Biochemist: The target is the flagellar protein FliT from Thermotogales, and the binder is an antibody Fv.

The target sequence: MLNFKRKLSKVLDLTKELYEILNHMLDSDLTDEEHLKRFDEVLTLRGKILKELKDSKNVPRNLDNMRIEIENYERRIVERLRLMKEKMLKELETNSQTLEILKKYSKVFRVSDDRLKTKFDKEA

The starting antibody: VH: EVQLVESGGGLVQPGGSLRLSCAASGYSIDDNWMNWVRQAPGKGLEWVGMIDPSYGLIRYNQKFKDRFTISVDKSKNTLYLQMNSLRAEDTAVYYCARNRGGAYFSGFGYWGQGTLVTVSS VL: DIQMTQSPSSLSASVGDRVTITCRASKTIYSFLAWYQQKPGKAPKLLIYSASNLQSGVPSRFSGSGSGTDFTLTISSLQPEDFATYYCQQNSYTPPTFGQGTKVEIK

A model of the two together, with the target as the first chain:
């Protein structure tokens, strides 16, 4: 079982990794399923460790700097998540508008194609 | 000081099995992700898999998942690689490696010196 | 699997030379790239992590740069102890994968 300091150090490293994954996805305009899965897995592990730290009775006094650094990264993560949510909602709205237009034109072509088939069948 | 020492390599016939050990000292094996990486003679490096011993998370290179098993004995501070149904192409030096920090993939900061596995008739 | 292609496959250089090795990923790996040095008969040694961060204990003549798909390891003034093979490794996708290596020979 990891001691309190080691667990907190691991939380810091995992929190940095969450920020790196999120920051890179947002800055590169590339989001893929594997990086979202990696983000979720890291977040889940971090959550397990945080629960163990919450249940610990003997909290060392000399860890304030590390706790502050974790909190600073958490604030950065929350802001990047907000920006990513806004970006994904904007992309979804744009794609929905494009899809609506394509459905209109596809329907026109399908109706025209069916009319040609019907005309040929009648002439046969 | 962090040290990793592999053992258990040797000559084995095709279809055979072998268990490699990686004894860790200078830290608790619980602390960080542990990896197995192999290198065929005169070739590059290939990741086999990883384990986080404290939280029971194991990841394999899909290439090996049905033949190789990673495990830990925390009481012996030792990482294991069980290799079954060995083939000639499994001939390599096998390294254990520890991640640089607690992050999932952060580069492998500590390596053992490796143990040679030779699969030959 | 992400393919990592190193250039050149080998090079010869003199002590004091500036050496540049490149690594290209088949798909963006952001900055999740590491560089390793390996001497004959020895385990790899981590030099650079996250594309540009120097590992503790590594001489400052080593540096890394790049993001996305194109990355560079630079040795600013080659030393006799830098004779080795160098590998890049992506750890953005599972499985982490290595380049084929670049052998540096000292004249």
């Amino acid at each position: 079982m990891l001691n309190f300091k080691r667990k907190l150090s691991k939380v810091l490293d995992l929190t940095k990794e969450l920020y790196e994954i999120l920051n890179h996805m947002l800055d590169s305009d590339l989001t893929d399923e594997e990086h979202l899965k990696r983000f979720d897995e890291v977040l889940t592990l971090r959550g397990k460790i945080l629960k163990e730290l919450k249940d610990s009775k003997n909290v060392p006094r000399n860890l304030d700097n590390m706790r502050i650094e974790i909190e600073n990264y958490e604030r950065r993560i929350v802001e990047r998540l907000r920006l990513m949510k806004e970006k994904m909602l904007k992309e979804l709205e744009t794609n929905s508008q494009t899809l609506e237009i394509l459905k209109k034109y596809s329907k026109v072509f399908r109706v025209s194609d069916d009319r040609l088939k019907t005309k040929f069948d009648k002439e046969a | 000081e962090v040290q990793l020492v592999e053992s258990g390599g040797g000559l084995v016939q095709p279809g055979g099995s072998l268990r490699l050990s990686c004894a860790a000292s200078g830290y608790s094996i619980d602390d960080n992700w542990m990896n197995w990486v192999r290198q065929a003679p005169g070739k590059g490096l290939e990741w086999v898999g990883m384990i986080d011993p404290s939280y029971g998370l194991i990841r394999y290179n899909q290439k090996f998942k049905d033949r190789f098993t990673i495990s830990v004995d925390k009481s012996k501070n030792t990482l294991y690689l069980q290799m079954n149904s060995l083939r000639a192409e499994d001939t390599a030096v096998y390294y254990c490696a520890r991640n640089r920090g607690g992050a999932y993939f952060s580069g492998f900061g500590y390596w053992g010196q490796g143990t040679l596995v030779t699969v030959s008739s | 699997d992400i393919q990592m292609t190193q250039s050149p496959s080998s090079l010869s250089a003199s002590v004091g030379d500036r050496v540049t090795i490149t690594c290209r990923a088949s798909k963006t790996i952001y900055s999740f790239l590491a560089w390793y040095q390996q001497k004959p008969g020895k385990a790899p040694k981590l030099l650079i992590y996250s594309a540009s961060n120097l590992q503790s204990g590594v001489p400052s003549r080593f540096s890394g740069s790049g993001s996305g798909t194109d990355f560079t390891l630079t040795i600013s003034s080659l030393q006799p102890e830098d004779f080795a093979t160098y590998y890049c490794q992506q750890n953005s996708y599972t499985p982490p994968t290595f380049g084929q290596g670049t052998k540096v020979e000292i004249k």

What is the site like?

Structural biologist: It is largely helical, mixing charged target residues such as K10, D13, E17 and R38 with hydrophobic ones such as I21, L45 and I49. Every structure and binding effect here is a computational prediction, with nothing measured experimentally. Numbering is sequential along each chain, and antibody residues are marked heavy or light. Each design is built on the best so far, the template, and compared with it.

Biochemist: Is heavy D31→W with heavy S54→F affinity-enhancing, affinity-reducing or neutral?

Structural biologist: Strongly affinity-reducing, by prediction. Heavy D31 packs against target L2 and R6 and forms a salt bridge with R6, while heavy S54 grazes target L2. Tryptophan cannot keep that bridge, but the variant has no reliable pose to show which replacement matters. The template stays.

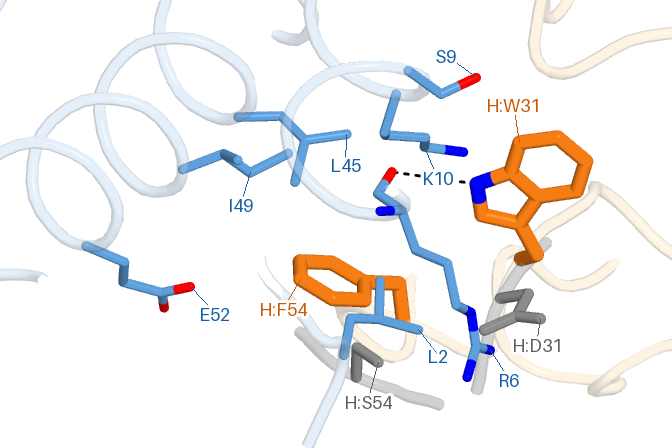
Heavy D31→W and S54→F near target L2, R6 and K10, with old side chains gray, new ones orange and target residues blue. In every panel, a dashed line is a polar contact in that particular model; the text goes by what most predictions agree on, which may be fewer bonds.

Biochemist: Is heavy D30→M with heavy Y55→R an upgrade or a downgrade?

Structural biologist: A large predicted downgrade. Heavy D30 hardly reaches the target, whereas heavy Y55 rests on target L45, I49 and E52 and hydrogen-bonds to E52. The new arrangement is uncertain, though a charge may suit that partly hydrophobic patch less than a ring does.

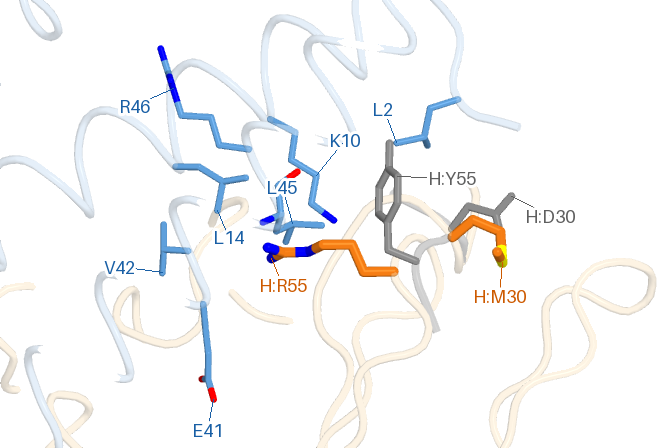
Heavy Y55→R and D30→M, laid onto the template's pose, with target L2, K10 and L45.

Biochemist: Is heavy S54→I with light S92→A better than the template, worse or the same?

Structural biologist: Worse in predicted binding. Light S92 hydrogen-bonds to target H35 and has a backbone bond to target R38. Alanine lacks the hydroxyl, and isoleucine adds bulk near target L2. Either could cost something, and the variant cannot be placed reliably.

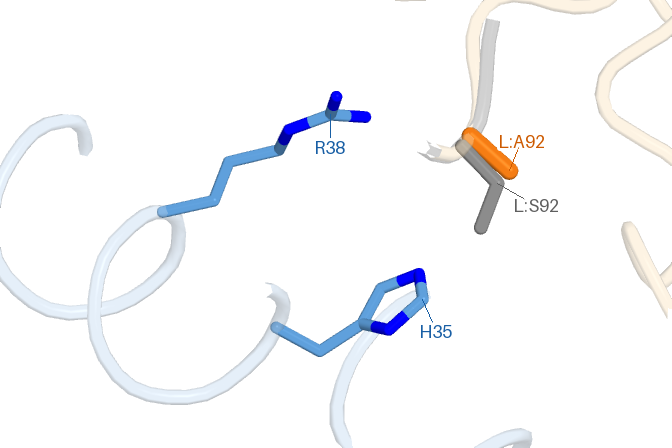
Light S92→A beside target H35 and R38.

Biochemist: Does light N91→L weaken or strengthen binding?

Structural biologist: It weakens modelled binding. Light N91 makes a backbone hydrogen bond to target R38, which leucine could in principle keep. With no dependable new pose, the contacts leave this loss unexplained.

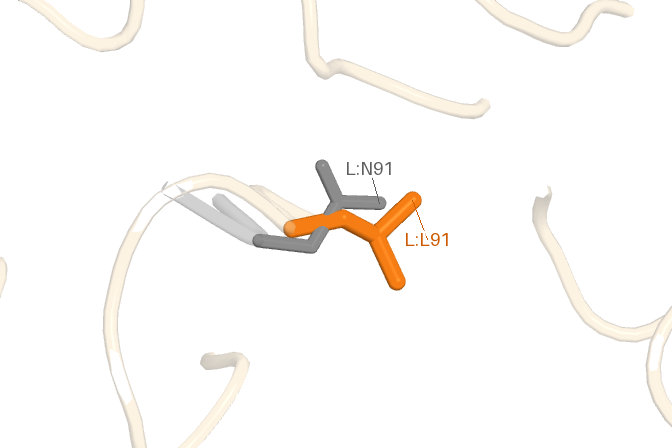
Light N91→L, with no target residue close enough to draw.

Biochemist: Summarise the binding consequence of heavy G102→Y.

Structural biologist: Enhanced binding is predicted, and this becomes the template. The glycine, in CDR-H3, offers only a backbone hydrogen bond to target D13. Tyrosine keeps it and lays its ring against target K10, L14 and L45. Covering that nonpolar surface apparently outweighs losing the salt bridge between heavy D52 and target K10.

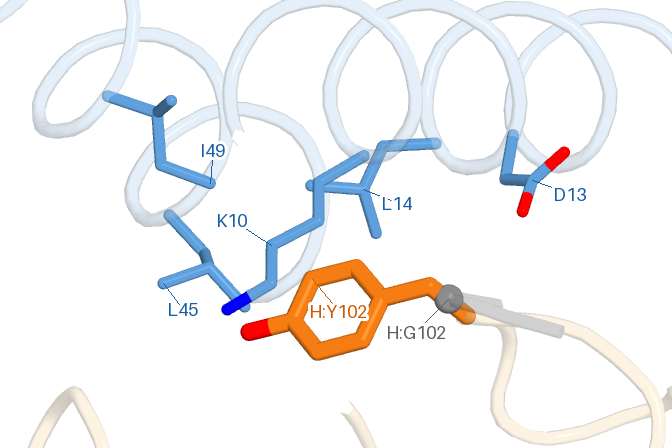
Heavy G102→Y among target K10, D13, L14 and L45.

Biochemist: Will heavy D31→Q, heavy F105→Y and light F32→T let the antibody engage more strongly?

Structural biologist: No, about as strongly in the prediction, so the template stays. Heavy Q31 still touches target R6 but loses the salt bridge. Heavy Y105 keeps its packing and adds a hydrogen bond to target R38. Light T32 gives up the ring's contact with target E20 and I21. Gains and losses may cancel.

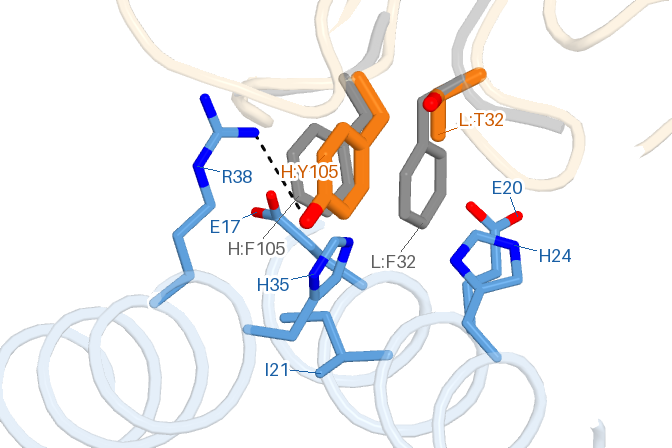
Heavy F105→Y and light F32→T near target E20, I21 and R38.

Biochemist: How would you classify the effect of heavy Y102→F on affinity?

Structural biologist: Affinity-reducing, as computed. Phenylalanine keeps the backbone bond to target D13 but leaves target L14 and L45, lying against S9, K10 and D13. The heavy D52 bridge to target K10 returns without making up the difference. Since only the hydroxyl is removed, it may help seat the ring, although no hydrogen bond to it appears.

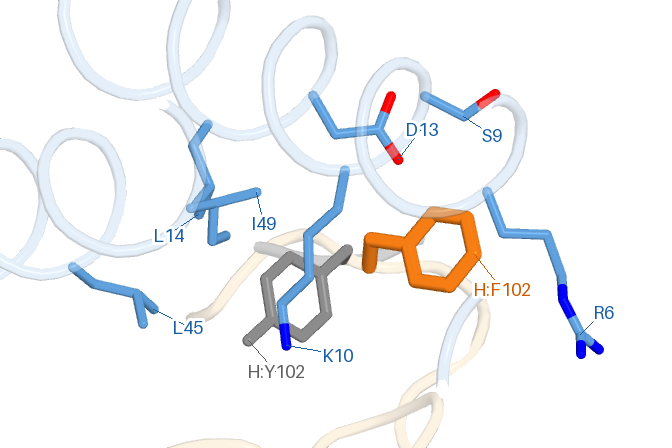
Heavy Y102→F with target S9, K10, D13, L14 and L45.

Biochemist: Heavy Y104→S with light Y30→S: upgrade or downgrade?

Structural biologist: A predicted upgrade, and both enter the template. Heavy S104 sheds the ring's packing on target E17 and V42, but keeps the backbone bond to E17 and adds a side-chain one. Light S30 stays against target H24 and gains a hydrogen bond to it, and light Y93 now bonds to H24 too. Short hydroxyl side chains seem to fit these polar partners, though neither replacement can be credited alone.

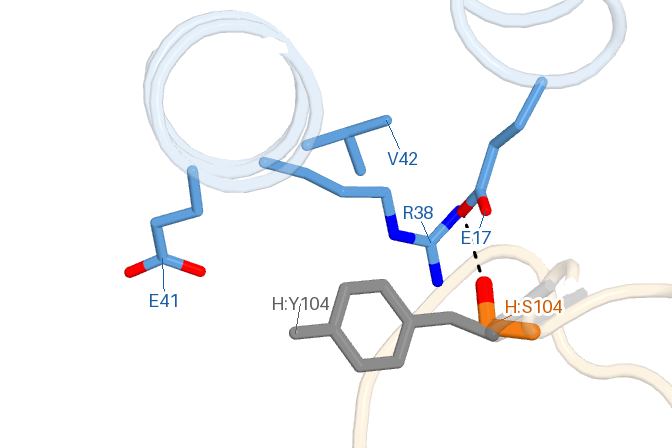
Heavy Y104→S near target E17, R38 and V42.

Biochemist: Is the design with heavy Y102→S, heavy S104→W and light S30→G better, worse or the same?

Structural biologist: Far worse in modelled binding. Heavy S102 hydrogen-bonds to target D13 but no longer reaches K10, L14 or L45. Heavy W104 lies against target E17 and R38 and still bonds to E17, though the backbone bond goes. Light G30 loses the bond to target H24. The damage may be shared among them.

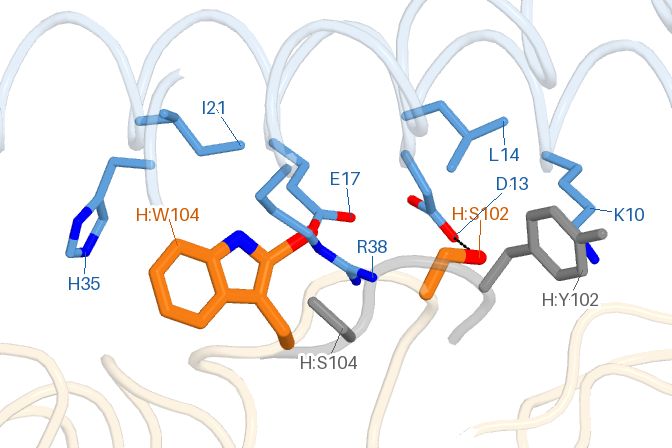
Heavy Y102→S and S104→W with target K10, D13, E17 and R38.

Biochemist: Do heavy Y102→N and heavy F105→W weaken or strengthen binding?

Structural biologist: They are predicted to weaken it. Heavy N102 adds a hydrogen bond to target D13 but abandons L14 and L45. Heavy W105 keeps target E17 and E20 while losing K16, and heavy R59 comes close to the like-charged target R38. An extra polar bond seems poor compensation for lost hydrophobic contact.

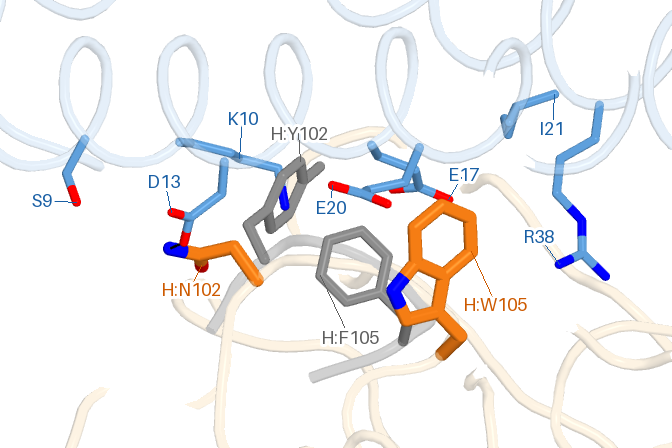
Heavy Y102→N and F105→W near target K10, D13, E17 and E20.

Biochemist: Sum up what heavy A103→K with light T28→H does to binding.

Structural biologist: Essentially unaltered binding is expected, so neither is kept. Heavy K103 retains alanine's contacts with target D13 and E17 and adds a salt bridge to E20. Light H28 settles against target S28, which threonine only brushes. However, heavy F105 shifts from target E20 to R38 and light Y93 loses its bond to target H24, perhaps offsetting the gains.

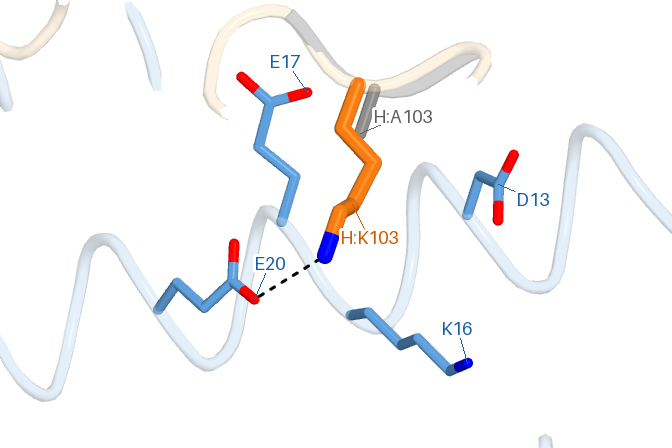
Heavy A103→K beside target D13, K16, E17 and E20.

Biochemist: Will heavy Y102→D with light S30→K make the antibody hold more strongly?

Structural biologist: No, much less strongly, by prediction, and no trustworthy pose emerges. Aspartate removes the ring covering target L14 and L45 and could repel target D13. Lysine replaces the short hydroxyl bonded to target H24 with a long, charged chain that may fit poorly.

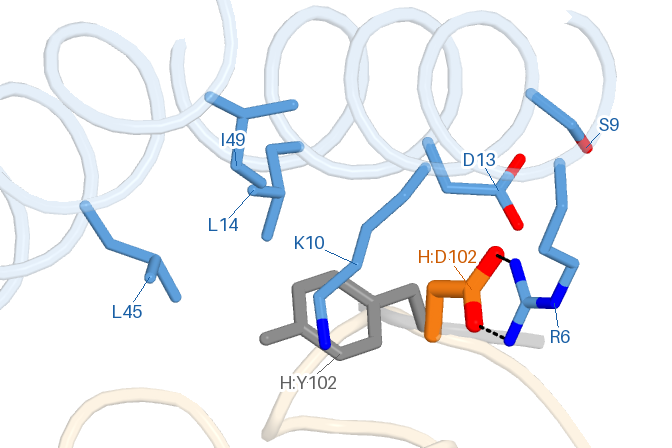
Heavy Y102→D with target K10, D13, L14 and L45.

Biochemist: Classify heavy R59→L, Y102→H and A103→Y together.

Structural biologist: Sharply affinity-reducing in the prediction. Heavy L59 loses arginine's salt bridge to target E41 and finds no lasting contact. Heavy H102 keeps target K10 and D13 but not L14 or L45, while heavy Y103 touches only the residues alanine already reaches. The lost bridge and packing plausibly both contribute.

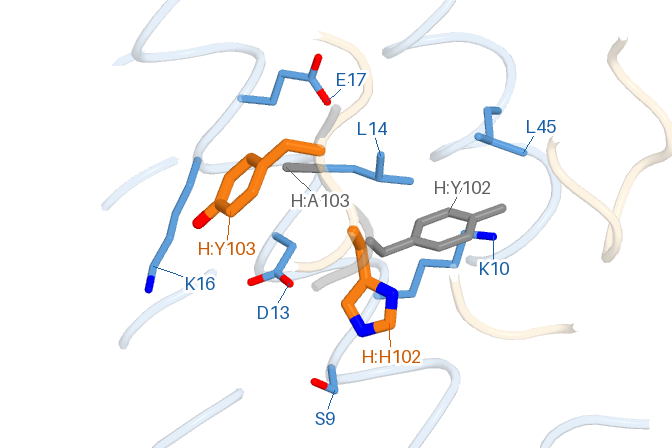
Heavy Y102→H and A103→Y near target K10, D13, L14 and E17.

Biochemist: Is heavy Y55→K with light S30→Y an upgrade or a downgrade?

Structural biologist: A steep computed downgrade, with an uncertain pose. Lysine removes the heavy Y55 ring from target L45, I49 and E52, and the light replacement undoes the serine bonded to target H24. Both designs with a positive charge at heavy 55 fare badly despite the nearby glutamate, which suggests the ring matters, though neither isolates it.

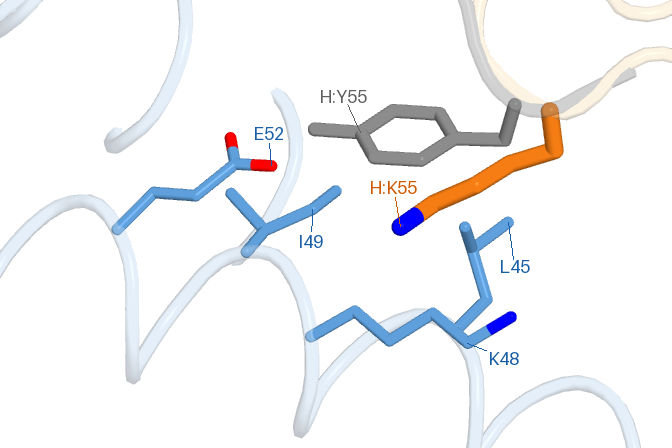
Heavy Y55→K, laid onto the template's pose, with target L45, K48, I49 and E52.

Biochemist: Are heavy W33→Y, heavy S104→T and light F32→W together better than the template, worse or the same?

Structural biologist: Better for predicted binding, and all three join the template. Heavy W33 has no consistent contact, whereas tyrosine reaches target K10 and L45. Heavy T104 preserves the hydrogen bonding to target E17 and adds packing. Light F32 touches only target E20, while the larger indole also covers I21, H24 and H35.

Elsewhere, heavy D30 and D31 bond to the backbone of target M1, but heavy D31 loses its bridge to target R6, heavy L57 leaves target L45, and heavy Y102 leaves target L14. Broader packing probably explains the net gain, with the individual shares unknown.

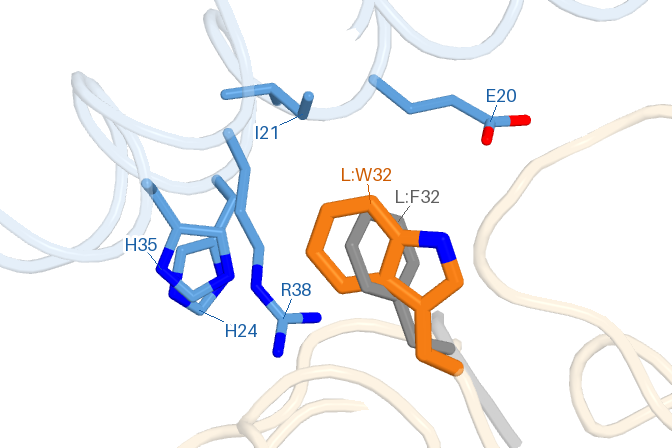
Light F32→W with target E20, I21, H24 and H35.

Biochemist: Do heavy Y33→E, heavy Y102→R and light Y93→W weaken or strengthen binding?

Structural biologist: They greatly weaken modelled binding. In the template, heavy Y33 and Y102 both lie against target K10, and light Y93 hydrogen-bonds to target H24 and D32. Charged side chains may disrupt that packing, and tryptophan lacks the hydroxyl, but without a reliable pose this remains inference.

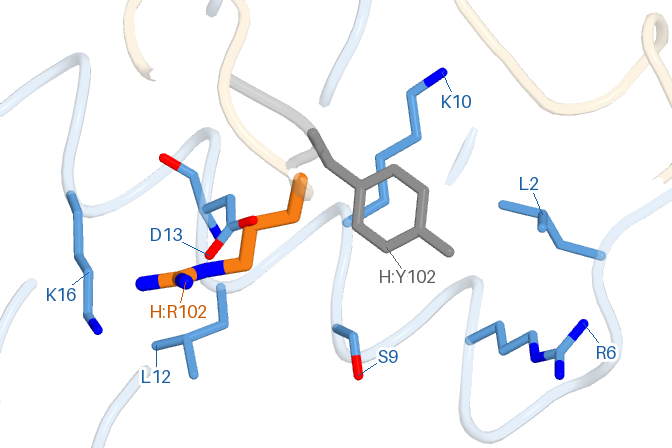
Heavy Y102→R, laid onto the template's pose, near target R6, S9, K10 and D13.

Biochemist: Summarise the consequence of heavy G101→P, heavy T104→V and light Y93→F.

Structural biologist: Greatly reduced binding is predicted. Heavy V104 still touches target E17 but no longer hydrogen-bonds to it. Light F93 stays against target E34 and H35 but loses the bonds to H24 and D32. The bonds to target M1 also vanish. The missing hydroxyls are plausible causes, yet proline, replacing a glycine that skims target D13, could also distort the loop.

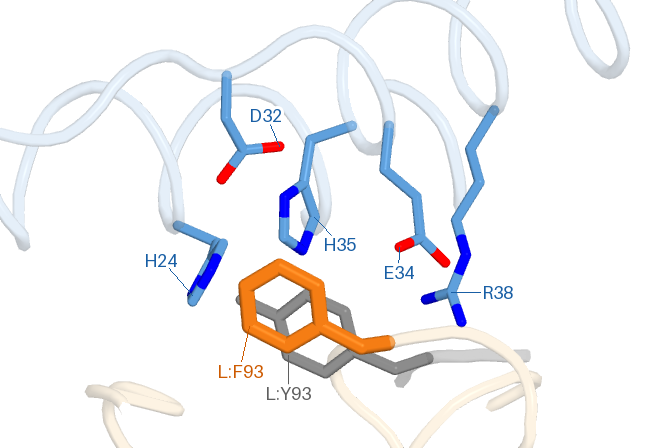
Light Y93→F with target H24, D32, E34 and H35.

Biochemist: Which design is best overall?

Structural biologist: The one carrying heavy W33→Y, G102→Y and Y104→T, with light Y30→S and F32→W. It is predicted to bind far better than the start, and its interface is modelled with confidence.

Its sequence: VH: EVQLVESGGGLVQPGGSLRLSCAASGYSIDDNYMNWVRQAPGKGLEWVGMIDPSYGLIRYNQKFKDRFTISVDKSKNTLYLQMNSLRAEDTAVYYCARNRGYATFSGFGYWGQGTLVTVSS VL: DIQMTQSPSSLSASVGDRVTITCRASKTISSWLAWYQQKPGKAPKLLIYSASNLQSGVPSRFSGSGSGTDFTLTISSLQPEDFATYYCQQNSYTPPTFGQGTKVEIK

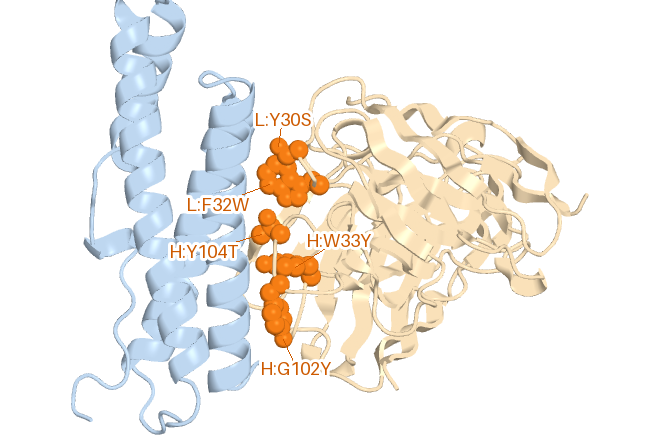
The whole final complex, with the target pale blue, the antibody pale orange and side chains that differ from the start as orange spheres.

Biochemist: What does this target want from a binder?

Structural biologist: The predictions favor tyrosines around target K10 and L45, at heavy 33, 55 and 102. The evidence is cleanest at heavy 102, where tyrosine beats both glycine and phenylalanine, although its final contacts are target L2, S9, K10 and D13. They also favor a broad aromatic at light 32, over target I21 and H24.

For polar contacts, they favor small hydroxyl side chains at heavy 104 for target E17 and light 30 for target H24. They also support keeping light S92 for target H35, light Y93 for target H24 and D32, and heavy R59 for target E41. Most of these preferences come from combined replacements and are less certain.

The predictions disfavor charges at heavy 55 or 102, small residues at heavy 102, leucine at light 91, and stripping hydroxyls that bond to the target. An added salt bridge does not by itself ensure stronger predicted binding.